Biochemist: The target is the bacterial small ribosomal subunit protein bS6: MRSYETMYVLSPDLNEEERKGLIERFKNLIVERGGEITNFDEWGKRKLAYPIQKKSEGYYVLMNFNSSPDVSRELERVYRITDGVLRYLIIRTDD

The starting design is a 65-residue minibinder: GEVSEDELDRAMDRMLELGTEYQRAARRGDRRRRRRIEAELRRLMRRYGRYLPKAERLFEKLLRQ

Predicted structure:
């Protein structure tokens, strides 16, 4: 078990239900593989430094979780292939 | 000299982009690019970090890896 912190940026074009669906998908990916969500902090819409896919805003979410490294790698893979995810970062945080 | 909300938002996005590129450079063993990115990320943290304490903590943890 390792501790992780992830920030991901969702497309502003997602409606509320689509956005919640993606967030739940990422949470479920972690939990179903034996991980645990330890903190969840929606920062909301914020401006981007420059447009991504012609979007000038993104919806920022911060999560902390515990999991095996395999789960963290799978989360990164799923972020990478998910159209509604504009940007992401996963950092190991255990000391 | 206050920093506008728009400027802080753009700084946050830039730091996140750099954080992602930092990890890619580290995985490729590209030490020159990794050091360049770290320098830029630390410049942004010095200028904006006091306005974005949660982000500052996140990127400090990243750079310790």

How does it sit?

Structural biologist: All the structures and binding outcomes here come from computation, not experiment. Binder helices 1 and 3 lie across the target's sheet. The binder's M12, L16, L58, F59 and L62 cover a hydrophobic patch that includes target M7, W43, L89 and I91. Around it, binder D9, K54 and K61 form salt bridges with target R46, D41 and E5, respectively.

Biochemist: Call the best design so far the parent sequence. What does L62->G do in the binder's helix 3?

Structural biologist: The leucine rests against target I91. The mutant is predicted to bind far more weakly, and no reliable pose emerges for it. Glycine probably both uncovers the hydrophobic surface and loosens the helix.

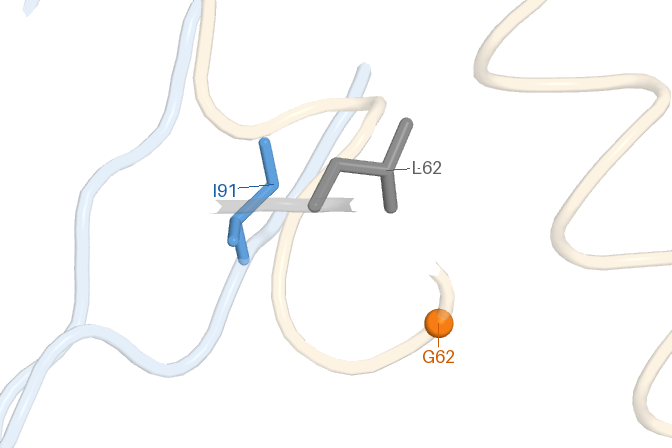
L62->G overlaid on the earlier pose, with the old side chain gray, the new residue orange and target I91 blue. Each close-up shows one of several predicted models, with close polar atoms joined by dashes; the text counts only contacts that most of the models share.

Biochemist: And L62->T, at that same contact with target I91?

Structural biologist: Predicted affinity is about level, so leucine stays. Threonine still reaches I91, suggesting that a modest side chain is enough here.

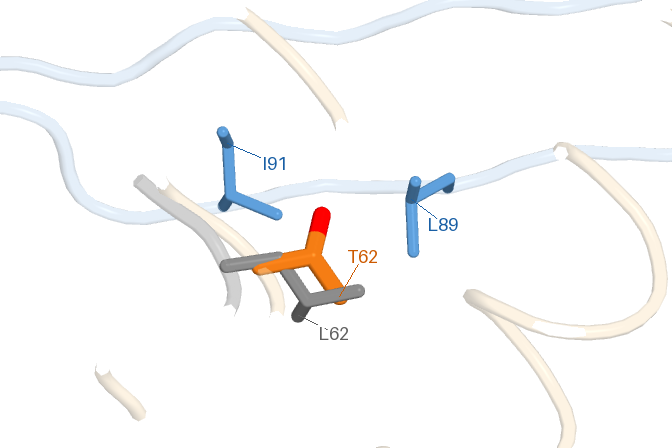
L62->T beside target L89 and I91.

Biochemist: What about L16->F in helix 1?

Structural biologist: L16 touches target M7, R87 and L89. This mutant is expected to be a stronger binder and becomes the parent sequence. The ring keeps those partners and adds target V9, Y60 and Y88. Fuller coverage of the sheet seems to outweigh the hydrogen bonds lost from binder D13 to target Y60 and from binder T20 to the target backbone.

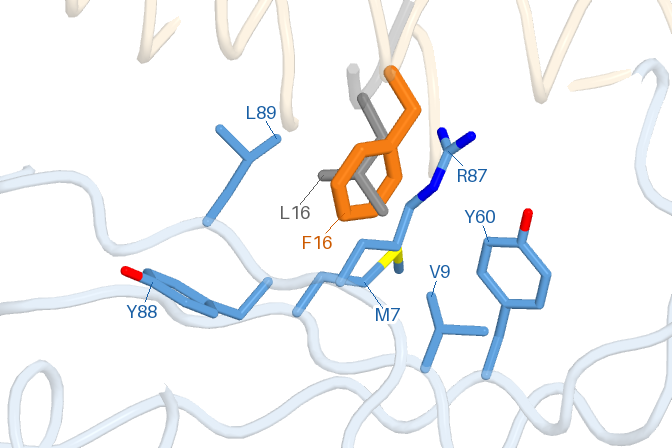
L16->F among target M7, V9, Y60, R87, Y88 and L89.

Biochemist: How does K61->R fare in helix 3?

Structural biologist: The lysine pairs with target E5 and touches target T93. Predicted affinity is lower, so lysine remains. Arginine preserves both interactions, and the contacts don't explain the drop.

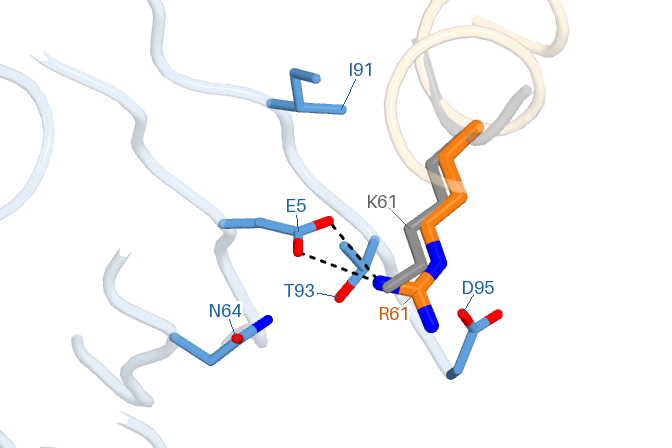
K61->R near target E5, N64, I91, T93 and D95.

Biochemist: What happens with D13->S/L58->F?

Structural biologist: In helix 1, D13 lies against target loop residues L48 and A49, hydrogen-bonds to the A49 backbone and pairs with target R87. In helix 3, L58 touches target E5, M7 and I91. The mutant is predicted to bind far more tightly, and both substitutions carry forward.

Serine retains the loop interactions but gives up the salt bridge. Phenylalanine keeps the leucine's partners and adds the target's T6, L62 and L89. That broader packing is a plausible cause, but neither substitution appears alone, so the credit can't be assigned.

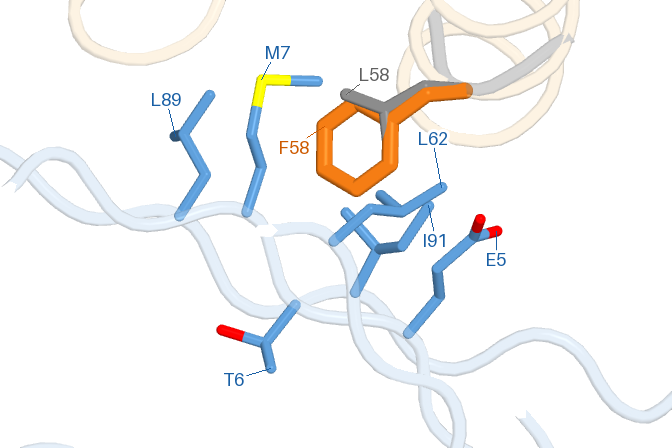
L58->F among target E5, T6, M7, L62, L89 and I91.

Biochemist: And M12->D in helix 1?

Structural biologist: The methionine nestles against target W43, R46 and Y60. This mutant ranks far lower and is dropped. Aspartate touches only R46, and binder D9 loses its hydrogen bond to the backbone of target K47. A short, charged side chain is probably a poor cover for those aromatic rings.

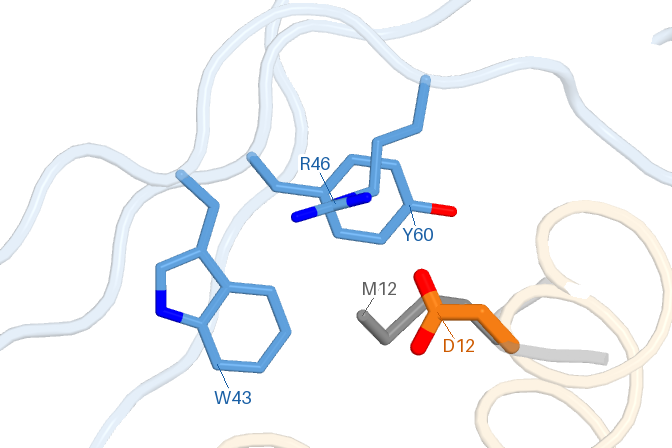
M12->D beside target W43, R46 and Y60.

Biochemist: What does K61->I do?

Structural biologist: In the current parent sequence, K61 pairs with target E5 and touches target I91. The ranking hardly moves, and lysine is retained. Isoleucine loses the salt bridge but lies against target I91 and T93, so the charge pair appears replaceable.

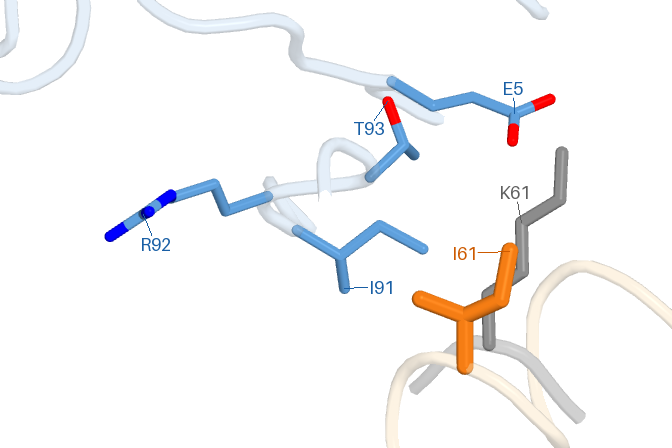
K61->I near target E5, I91, R92 and T93.

Biochemist: How about Q23->F/F58->Y?

Structural biologist: Q23, in helix 1, hydrogen-bonds to the backbone of target I90, while F58 sits on the patch around target M7, L89 and I91. The mutant is expected to be a weaker binder, so neither substitution is kept.

F23 trades the hydrogen bond for contact with target L89 and I91. Y58 loses target T6 and gains a hydrogen bond to the L89 backbone. The cost could come from leaving the I90 backbone without its partner or from accommodating a hydroxyl in a hydrophobic spot; this mutant can't separate them.

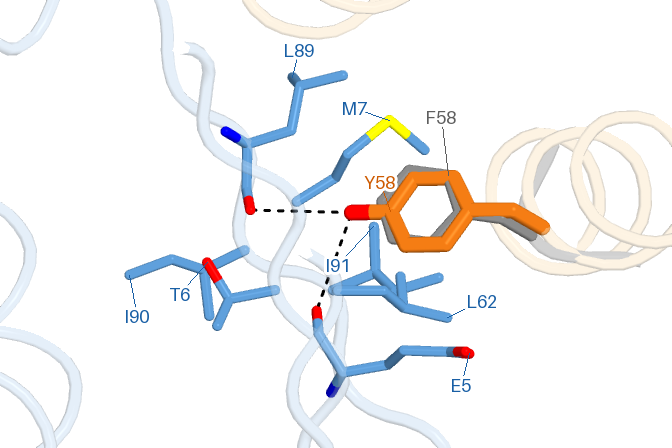
F58->Y among target E5, T6, M7, L62, L89, I90 and I91.

Biochemist: What if K61->R is made in this parent sequence, where the lysine meets target E5 and I91?

Structural biologist: Predicted affinity is essentially unchanged, and lysine stays. Arginine holds the E5 salt bridge but leaves I91. Its earlier penalty may depend on the surrounding sequence, though it helps in neither setting.

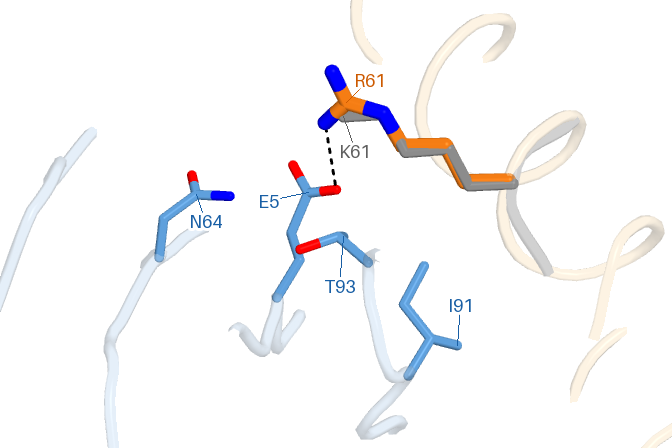
K61->R near target E5, N64, I91 and T93.

Biochemist: And T20->I in helix 1?

Structural biologist: The threonine only grazes target Y88 and L89. Predicted affinity is higher, making this the new parent sequence. Isoleucine settles against target R87 and L89. Being larger and nonpolar, it probably fits better against the leucine and the hydrocarbon stem of the arginine.

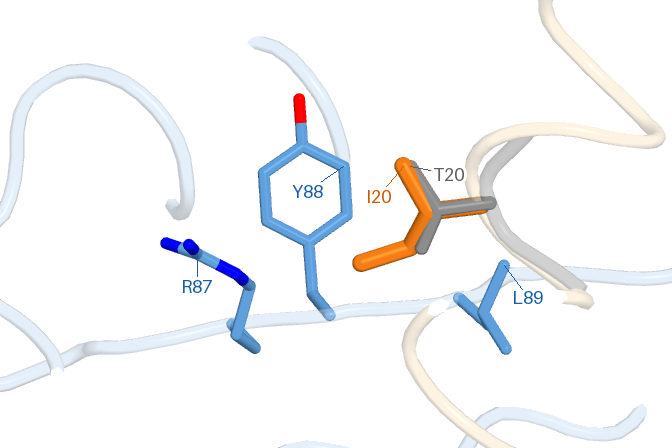
T20->I beside target R87, Y88 and L89.

Biochemist: What comes of R28->A/R33->A?

Structural biologist: These arginines, in binder helices 1 and 2, have no lasting contact with the target. The mutant ranks alongside the parent sequence, which stands. The alanines don't engage the target either, which likely explains it.

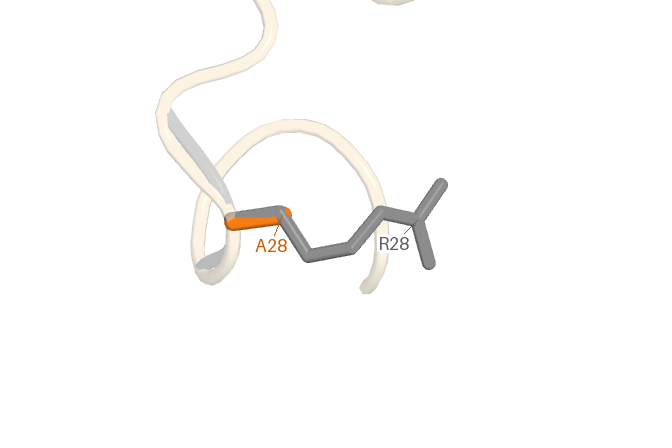
R28->A, with no target residue close enough to draw.

Biochemist: What about reversing a charge with E40->K?

Structural biologist: E40, in helix 2, lies outside the interface. The mutant is predicted to bind about as tightly and isn't adopted. The lysine also finds no steady partner. Binder R10 comes near the like-charged target K47, apparently at little cost.

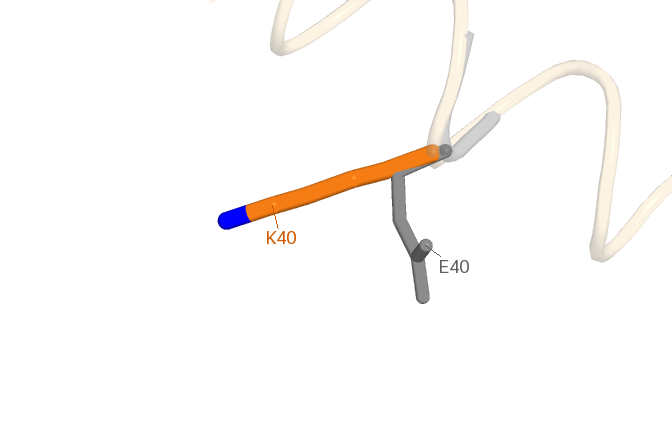
E40->K, with no target residue near enough to show.

Biochemist: How does F16->M compare?

Structural biologist: The ring spans target M7, V9, Y60, R87, Y88 and L89. Predicted affinity is similar, so phenylalanine stays. Methionine loses V9 and Y60 but keeps the rest, including Y88, which the original leucine misses. Its flexible chain may cover enough of the same surface.

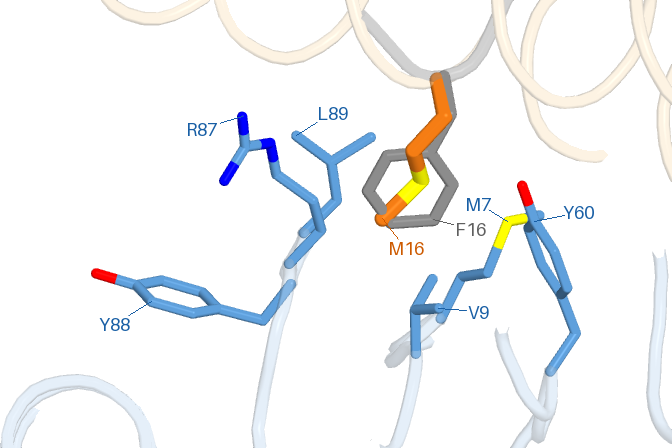
F16->M among target M7, V9, Y60, R87, Y88 and L89.

Biochemist: And the combination D6->S/F16->M?

Structural biologist: D6, early in helix 1, forms a salt bridge with target K47, and F16 covers the sheet as before. The ranking is much the same, leaving the parent sequence in place. Serine merely brushes K47, and methionine again misses target V9 and Y60. That peripheral salt bridge seems to contribute little.

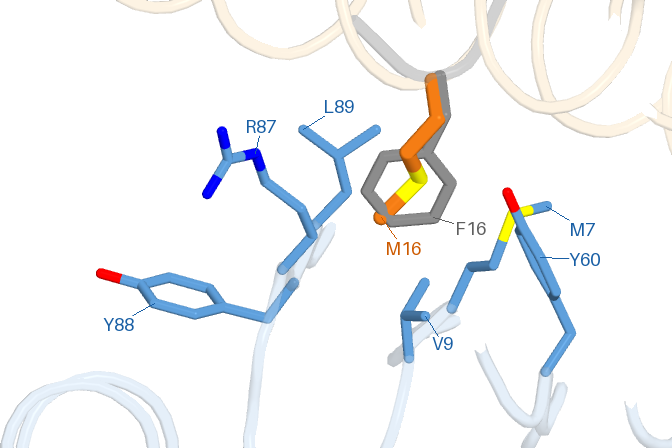
F16->M in the D6->S/F16->M mutant, with target M7, V9, Y60, R87, Y88 and L89.

Biochemist: What does R28->A do alone?

Structural biologist: The arginine has no regular target partner. Expected binding is comparable, and the substitution isn't carried forward. Alanine stays off the target too, and a new hydrogen bond from binder E17 to target Y50 brings no evident benefit.

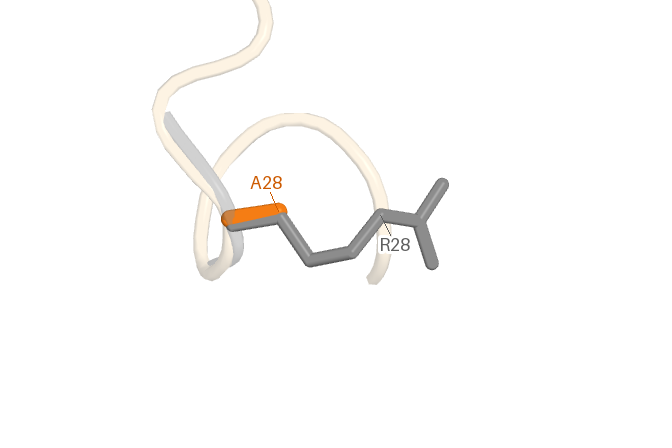
R28->A alone, with no target residue within drawing range.

Biochemist: And F16->M/R33->A?

Structural biologist: F16 lies on the sheet, while R33 is outside the interface. The mutant ranks about even with the parent sequence, which is retained. Methionine touches target M7, R87, Y88 and L89, and alanine makes no steady contact, consistent with the earlier tolerance of these substitutions.

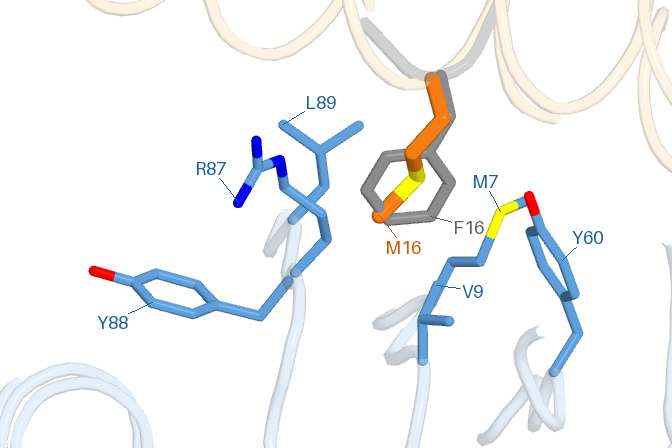
F16->M in the F16->M/R33->A mutant, with target M7, V9, Y60, R87, Y88 and L89.

Biochemist: Which design is best overall?

Structural biologist: The one carrying D13->S/L16->F/T20->I/L58->F: GEVSEDELDRAMSRMFELGIEYQRAARRGDRRRRRRIEAELRRLMRRYGRYLPKAERFFEKLLRQ

It is predicted to bind far more tightly than the starting design, with a confidently modelled interface.

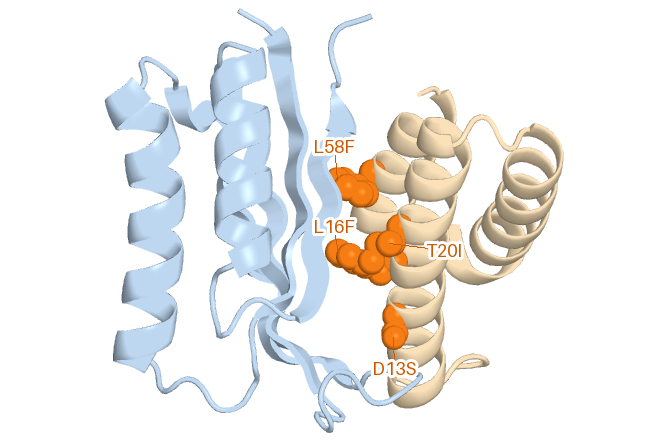
The final complex, with the target pale blue, the binder pale orange and the side chains changed from the start as orange spheres.

Biochemist: So what does this target want from a binder?

Structural biologist: The predictions favor broad hydrophobic coverage of its sheet from binder helices 1 and 3. That means methionine at 12 against target W43 and Y60, phenylalanine or methionine at 16, isoleucine at 20, and leucine or threonine at 62 against target I91. Phenylalanine at 58 and serine at 13 are favored as a pair.

Around that core, the best design keeps hydrogen bonds from binder D9, S13, Q23 and Q65 to the target backbone, though their individual worth isn't isolated. The salt bridges from binder positions 6 and 61 look dispensable, and the substitutions at 28, 33 and 40 make little difference. The predictions argue against glycine at 62, aspartate at 12, and phenylalanine at 23 combined with tyrosine at 58, while arginine at 61 is neutral at best.